# Substitutions in a minibinder against an IrrE N-terminal-like domain

The target is an IrrE N-terminal-like domain-containing protein from Micrococcaceae, and the sequence used may be one domain of it: MGVRIEYIEGLTVSGQYFHYERRVEIKAGLAPIVERSVMAHEAAHAELRHQPEDRWCHAIQNERMASAMAGRRLINFHKFMELKGLGVDEKEMAAQLGVARGILRAYTWITAPAWDLAA

The starting design is a minibinder of 64 residues: MRRRLSFRTVLARLARAVERRRGVPVDRLSPERKRAIYFAANDILDDYGDDVTDDTIERAARRI

Modelled complex:
């Protein structure tokens, strides 16, 4: 991947990927689950070769895809399905899967059944 | 019992609030600021869930 990683005290966001610098900044002092999630999200931008986007819709889709890919890397699919079948809430589900809730939201979105009819 | 607003709804409302405050369309924001809106929408859902209000969104928009 060839990406430098820096931990920054007092960063106002949890993480940030700089495409042209091939660099990731991670906020220092994050809880381990949050740090894993942020790192996987930023690494996903690098893996997907995302670049800054001028169009809002493209920029947002890139962020959702980065979170979804992080979810694919961090979440055990069978455990996810088991927890969904048990009906536990989102907060508990994310805790048991070991990911930030935003990662779980994106993962849930990308794995949704085809009944989510766009047309 | 209240319905939780979807991520897309919170994101859209936050984006509109940022546009109002800055007087420019979101397309003209820096890539860093576009991304900050995405994460702030997730933070709003984490922190407020069923209790998201226009004031919650407006306060978040002030930080972006």
């Amino acid at each position: 991947m060839g990406v430098r990683i820096e931990y920054i005290e007092g960063l106002t966001v949890s993480g940030q990927y700089f495409h042209y610098e091939r660099r990731v900044e991670i906020k220092a002092g994050l809880a381990p689950i949050v740090e894993r999630s942020v790192m996987a999200h930023e690494a996903a931008h690098a893996e997907l070769r995302h670049q800054p986007e001028d169009r809002w819709c493209h920029a947002i889709q890139n962020e959702r895809m980065a979170s979804a890919m992080a979810g694919r890397r961090l979440i055990n699919f069978h455990k996810f399905m088991e927890l969904k079948g048990l009906g536990v809430d989102e907060k508990e589900m994310a805790a048991q899967l070991g990911v930030a809730r935003g990662i779980l939201r994106a993962y849930t979105w990308i794995t949704a059944p085809a009944w989510d009819l766009a047309a | 019992m209240r319905r939780r607003l979807s991520f897309r709804t919170v994101l859209a409302r936050l984006a509109r609030a940022v546009e109002r405050r800055r007087g420019v369309p979101v397309d003209r924001l820096s890539p860093e600021r576009k991304r900050a809106i995405y994460f702030a929408a997730n933070d709003i859902l984490d922190d407020y869930g069923d209790d998201v209000t226009d004031d919650t969104i407006e306060r978040a928009a002030r930080r972006i």

At one end of the site, the target's Trp56 and Ile60 offer a nonpolar surface to the binder's first helix, the following loop and part of the second helix. The second helix also meets the target's acidic Glu42 and Glu63, near the strand carrying Gly15, and runs on to the target's basic Arg101 and Arg105. All structures and binding effects described here are computed, not measured.

Each trial makes one substitution in the current lead, the best design so far, beginning with the starting design.

## Trial 1: Asn42→Thr

In this binder, Asn42→Thr is predicted to reduce binding sharply. Asn42, in the second helix, hydrogen-bonds to the target's Arg105, whereas the threonine variant has no reliable bound arrangement. Threonine's shorter, branched side chain may fail to reach the arginine, and it also suits a helix poorly. Asn42 is kept.

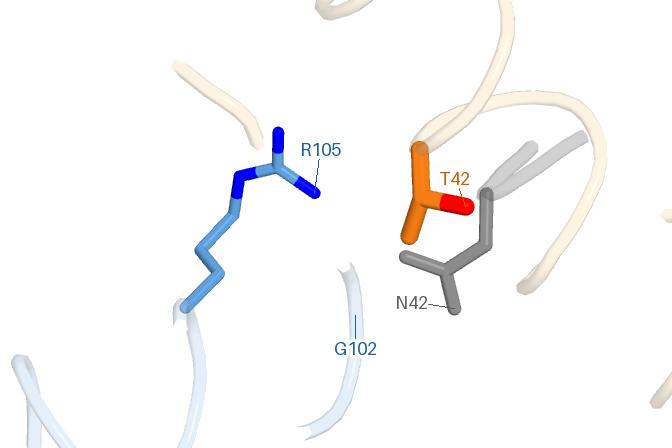
Asn42→Thr, with the old side chain in gray, the new one in orange, and the target's Gly102 and Arg105 in blue. Only one of the repeated predictions is pictured each time, with dashes for its possible hydrogen bonds; only those that persist from model to model count as bonds in the text.

## Trial 2: Leu11→Met

For Leu11→Met, the prediction is weaker binding than in the current lead. Either side chain rests against the target's Trp56 and Ile60 from the first helix, although the binder's Tyr38 loses touch with Ile60 in the variant. The contacts give no clear explanation, but flexible methionine may fit this surface less snugly than branched leucine. Leu11 stays.

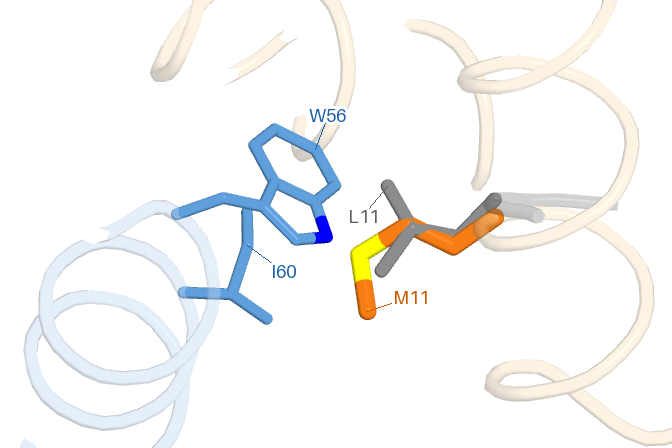
Leu11→Met beside the target's Trp56 and Ile60.

## Trial 3: Val26→Trp

Val26→Trp is predicted to be strongly unfavorable for binding. Val26 lies in the binder's loop, against the target's Trp56, and the variant cannot be placed on the target with confidence. A bulky indole probably crowds a space that accommodates valine. The substitution is dropped.

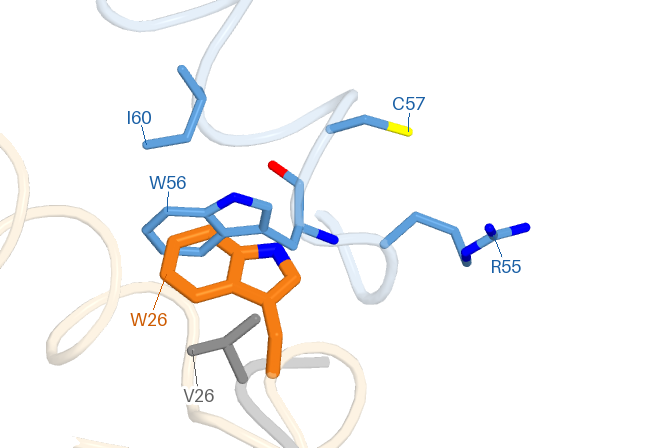
Val26→Trp laid onto the earlier design's pose, with the target's Arg55, Trp56, Cys57 and Ile60.

## Trial 4: Ile37→Ala

What Ile37→Ala does is boost predicted binding. Alanine keeps the contact that isoleucine makes from the second helix to the target's Trp56. The binder's Tyr38 again leaves the target's Ile60, so that loss need not be harmful. No new contact explains the gain, but alanine favors helices and may give the tryptophan more room. This variant becomes the current lead.

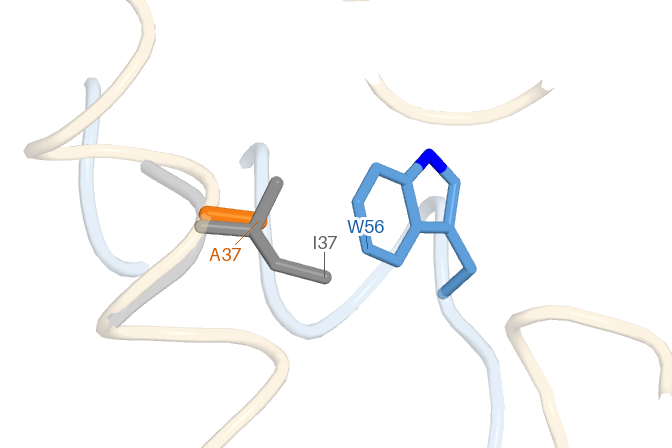
Ile37→Ala next to the target's Trp56.

## Trial 5: Glu32→Arg

In this binder, Glu32→Arg leaves predicted binding about the same. Glu32, early in the second helix, has no consistent partner in the current lead, while arginine forms a hydrogen bond to the target's Thr12. A bond at the edge of the site may gain little over one to water. The current lead keeps Glu32.

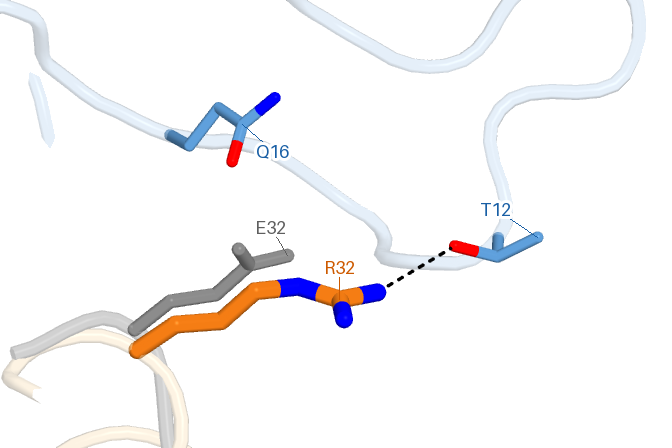
Glu32→Arg with the target's Thr12 and Gln16.

## Trial 6: Tyr38→Leu

With Tyr38→Leu, computed binding is much weaker than in the current lead. Tyr38, in the second helix, lays its ring along the target's Glu63 and Arg64 and hydrogen-bonds to Ser67. The leucine variant yields no dependable complex, which suggests that nonpolar bulk alone cannot replace the flat ring and its hydroxyl. Tyr38 is retained.

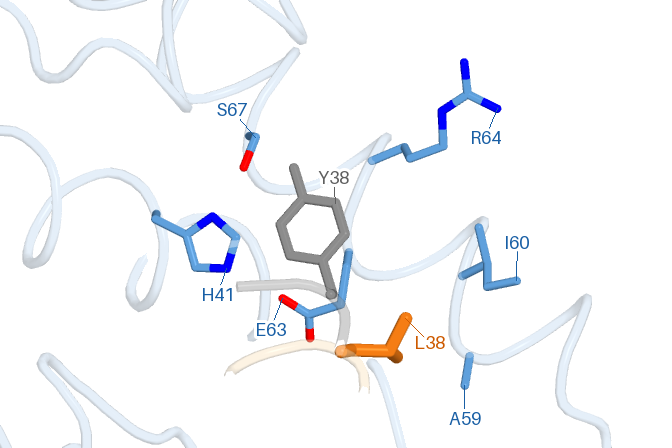
Tyr38→Leu among target residues including Ile60, Glu63, Arg64 and Ser67.

## Trial 7: Asp27→Phe

Asp27→Phe is modelled as highly unfavorable for binding. In the current lead, Asp27 in the binder's loop hydrogen-bonds to the backbone of the target's Trp56. Phenylalanine cannot make that bond and only grazes the target's Asp54 and Trp56. Elsewhere, the binder's Phe7 gains contact with the target's Ile60, and the binder's Asp46 loses its salt bridge to Arg101. The loop probably loses an anchor, and the substitution is discarded.

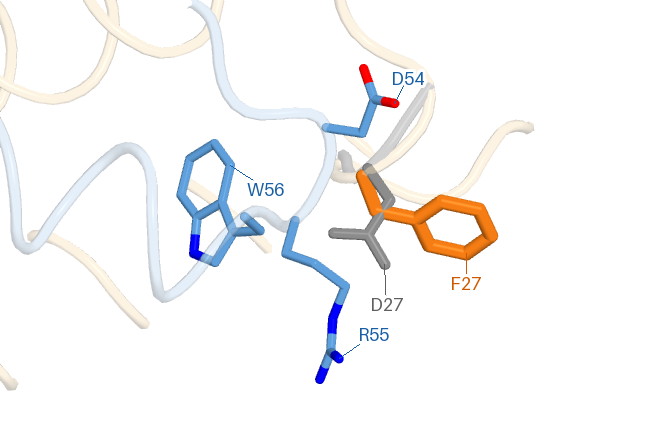
Asp27→Phe beside the target's Asp54, Arg55 and Trp56.

## Trial 8: Asp27→His

The predicted effect of Asp27→His is a large drop in binding. Although histidine can form hydrogen bonds, it misses the backbone of the target's Trp56 and merely brushes that residue and Asp54. Renewed contact between the binder's Tyr38 and the target's Ile60 does not compensate. Both rings fare poorly here, suggesting a need for a compact hydrogen-bond acceptor. Asp27 stays.

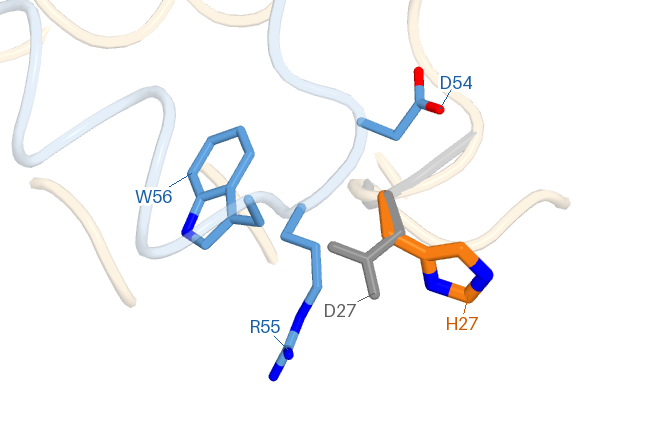
Asp27→His beside the target's Asp54, Arg55 and Trp56.

## Trial 9: Asp46→Ala

In this binder, Asp46→Ala is expected to reduce binding greatly. Asp46, farther along the second helix, forms salt bridges with the target's Arg101 and Arg105, despite lying near the like-charged Glu90. Alanine preserves the packing and backbone hydrogen bond with Arg101 but loses the bridges.

The binder's Phe7 and Tyr38 gain contact with the target's Ile60, and the binder's Lys34 bonds to the backbone of Glu53. The salt bridges appear to outweigh both these gains and the relief of repulsion. Asp46 is kept.

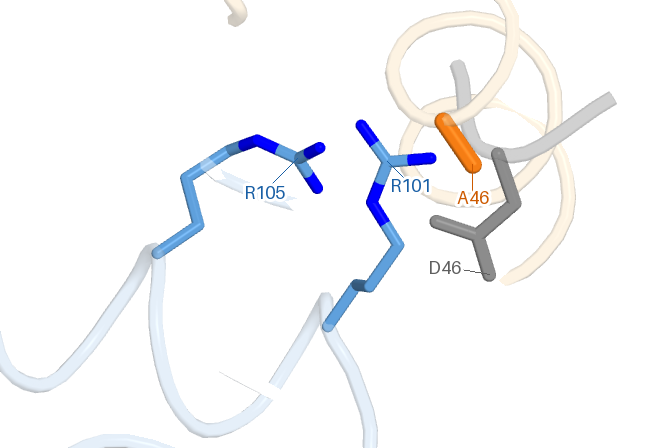
Asp46→Ala with the target's Arg101 and Arg105.

## Trial 10: Arg35→Asp

For Arg35→Asp, predicted binding falls far below that of the current lead. From the second helix, Arg35 forms salt bridges with the target's Glu42 and Glu63 and hydrogen bonds with His45 and the backbone of Gly15. The variant has no well-defined position on the target. Aspartate brings a negative charge toward an acidic pocket, probably turning attraction into repulsion. Arg35 remains.

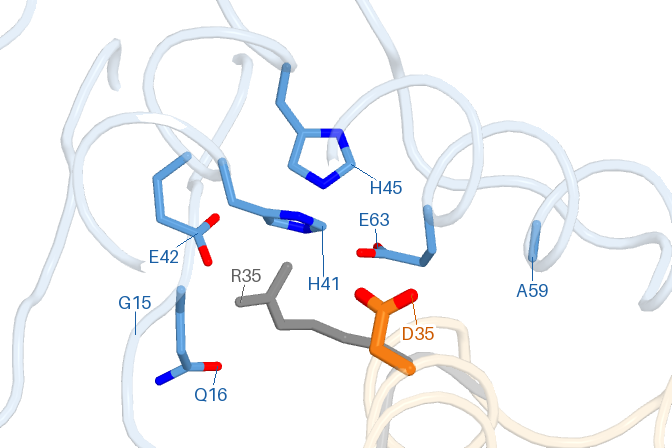
Arg35→Asp laid onto the earlier design's pose, with target residues including Gly15, Glu42, His45 and Glu63.

## Trial 11: Asp46→Trp

Asp46→Trp is computed to be very unfavorable for binding. It removes the charge that pairs with the target's Arg101 and Arg105, and the resulting complex is too uncertain to interpret. The large ring may add crowding, though the alanine result suggests that losing the salt bridges is damaging enough. The current lead is unchanged.

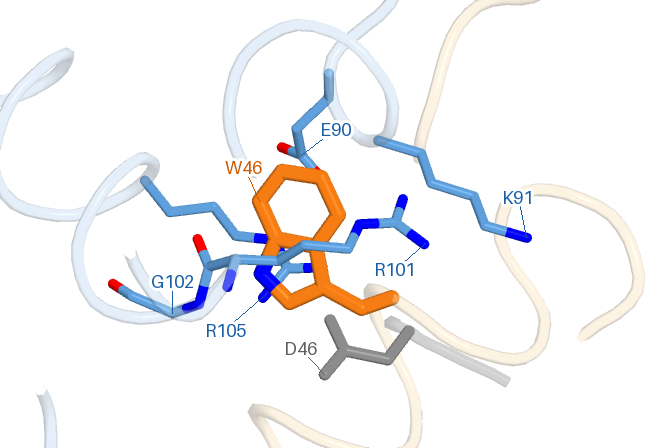
Asp46→Trp laid onto the earlier design's pose, with target residues including Glu90, Arg101 and Arg105.

## Trial 12: Tyr38→Asn

What Tyr38→Asn does is cut predicted binding steeply. No trustworthy bound structure emerges. Asparagine is polar, but probably too short to cover the target's Glu63 and Arg64 and reach Ser67 as tyrosine does. Together with the leucine result, this points to a need for tyrosine's ring, its distant hydroxyl, or both. Tyr38 stays.

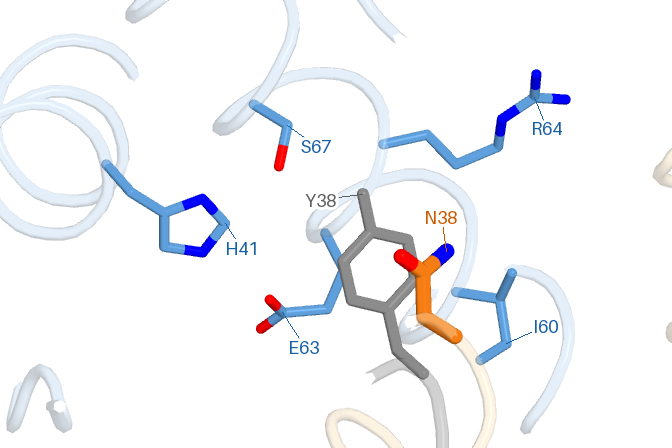
Tyr38→Asn with the target's His41, Ile60, Glu63, Arg64 and Ser67.

## Trial 13: Asp46→Tyr

In this binder, Asp46→Tyr greatly reduces modelled binding. Tyrosine lies against the target's Glu90, Lys91 and Arg101 and hydrogen-bonds to the Glu90 backbone, but the salt bridges to Arg101 and Arg105 are gone.

Elsewhere, the binder's Phe7, Asp27 and Lys34 gain contacts with the target's Ile60, Arg55 and Glu53, respectively, while the binder's Phe39 leaves His41. The new contacts apparently do not make up for the lost charge pairing, and the variant is set aside.

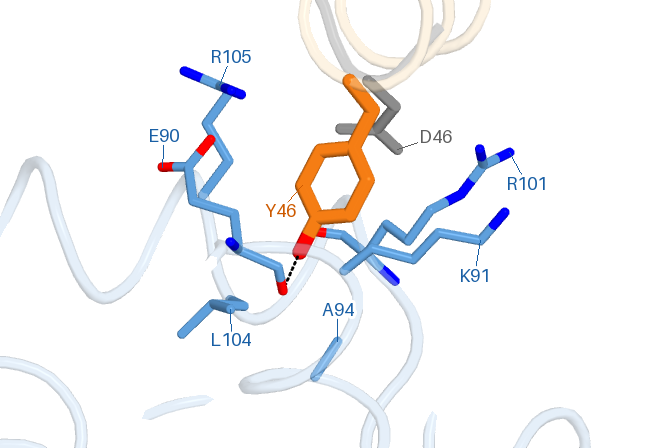
Asp46→Tyr, with the old binder laid onto the new pose, near target residues including Glu90, Lys91, Arg101 and Arg105.

## Trial 14: Asp46→Glu

With Asp46→Glu, the prediction is far weaker binding than in the current lead. Glutamate keeps the charge and still touches the target's Arg101, yet forms neither the salt bridges nor the backbone hydrogen bond. Added contacts from the binder's Lys34 and Tyr38 to the target's Glu53 and Ile60 do not offset this. The extra methylene probably misplaces the carboxylate, so geometry seems to matter as well as charge. Asp46 is retained.

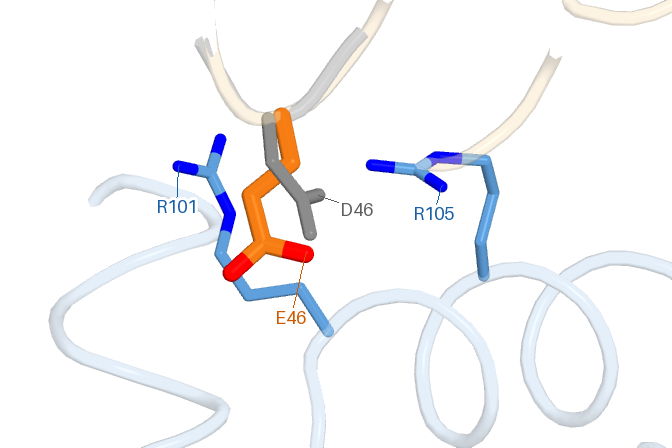
Asp46→Glu with the target's Arg101 and Arg105.

## Trial 15: Lys34→Arg

Lys34→Arg is predicted to be strongly unfavorable for binding. Both side chains extend from the second helix across the target's Trp56 and Ala59, but lysine bonds to the backbone of Asp54 and arginine to that of Glu53. The binder's Asp27 also regains a salt bridge to the target's Arg55, present in the starting design. Lysine's smaller tip may suit this target loop better, though these modest shifts do not explain so large a loss. Lys34 stays.

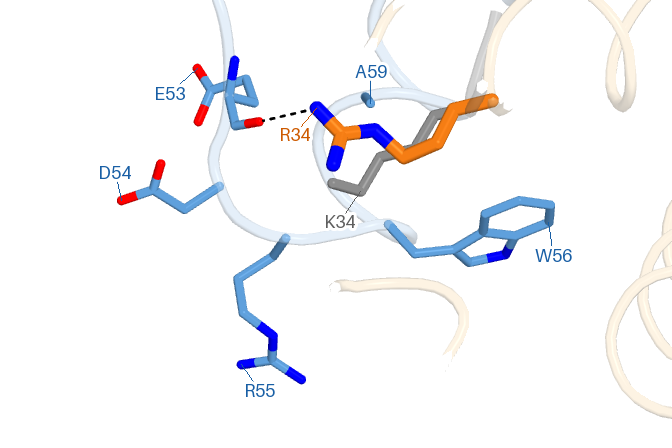
Lys34→Arg with the target's Glu53, Asp54, Arg55, Trp56 and Ala59.

## Trial 16: Phe39→Asp

The predicted effect of Phe39→Asp is to boost binding. Phe39, in the second helix, rests on the target's His41, whereas aspartate hydrogen-bonds to the side chain and backbone of the target's Ser14. The binder's Arg35 also gains a hydrogen bond to Ser14 and settles against Val13 and Gly15, giving up its packing on Glu63 but keeping that salt bridge.

Aspartate sits one helical turn from Arg35 and may help orient it within this polar network. The variant, carrying Ala37 and Asp39, becomes the current lead.

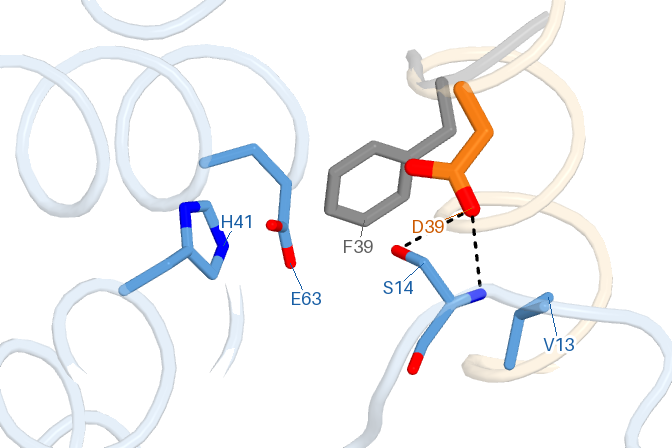
Phe39→Asp with the target's Val13, Ser14, His41 and Glu63.

## Trial 17: Arg35→Asn

In this binder, Arg35→Asn is predicted to reduce binding severely. Arg35 now links the target's Val13, Ser14 and Gly15 with Glu42 and Glu63, and the asparagine variant finds no convincing placement. Since a neutral residue fares poorly just as aspartate does, the likely common cause is the loss of arginine's reach and positive charge. Arg35 is kept.

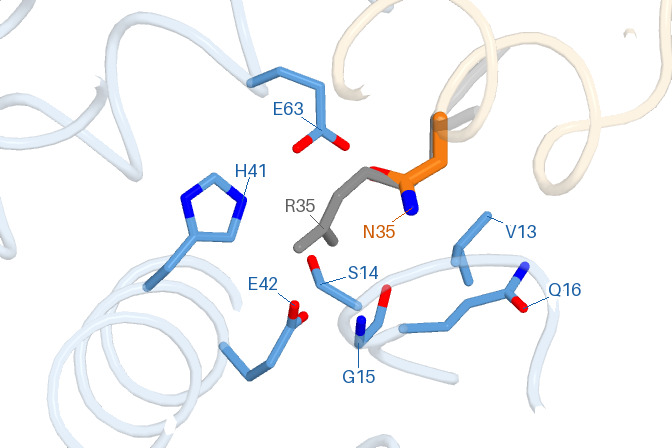
Arg35→Asn laid onto the earlier design's pose, with target residues including Ser14, Gly15, Glu42 and Glu63.

## The final design: Ile37→Ala + Phe39→Asp

The best design overall carries Ile37→Ala + Phe39→Asp: MRRRLSFRTVLARLARAVERRRGVPVDRLSPERKRAAYDAANDILDDYGDDVTDDTIERAARRI

It is predicted to bind far better than the starting design, and its interface is modelled with confidence.

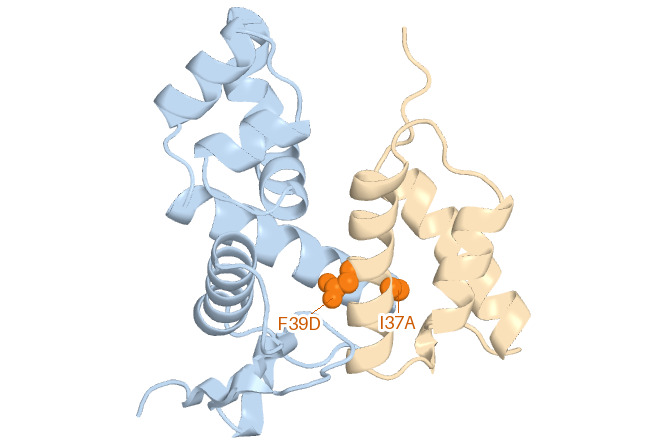
The final complex, with the target in pale blue, the binder in pale orange, and the side chains from Ile37→Ala + Phe39→Asp as orange spheres.

## What this target wants from a binder

The predictions favor a second helix with closely matched polar side chains. Arg35 supplies a long, positive side chain for the target's Glu42 and Glu63, and Asp39 accepts hydrogen bonds from the target's Ser14. Tyr38 offers a ring to the target's Glu63 and Arg64 and a hydroxyl to Ser67. Farther along, Asn42 bonds to the target's Arg105, and the short carboxylate of Asp46 pairs with both Arg101 and Arg105.

Around the target's Trp56, the predictions favor small to medium nonpolar residues on the binder: Leu11, Val26 and Ala37. Beside them, the binder's Asp27 and Lys34 hold the target's backbone at Trp56 and Asp54. Binder position 32 tolerates either charge in the design where it is tested.

The changes to avoid, by these predictions, are bulky rings at binder positions 26, 27 and 46, shorter side chains at 35, 38 and 42, and any loss of the salt bridges at 35 or 46. Even the conservative Leu11→Met, Lys34→Arg and Asp46→Glu lower computed binding, the last two greatly, which suggests that side-chain length and shape matter here alongside chemical class.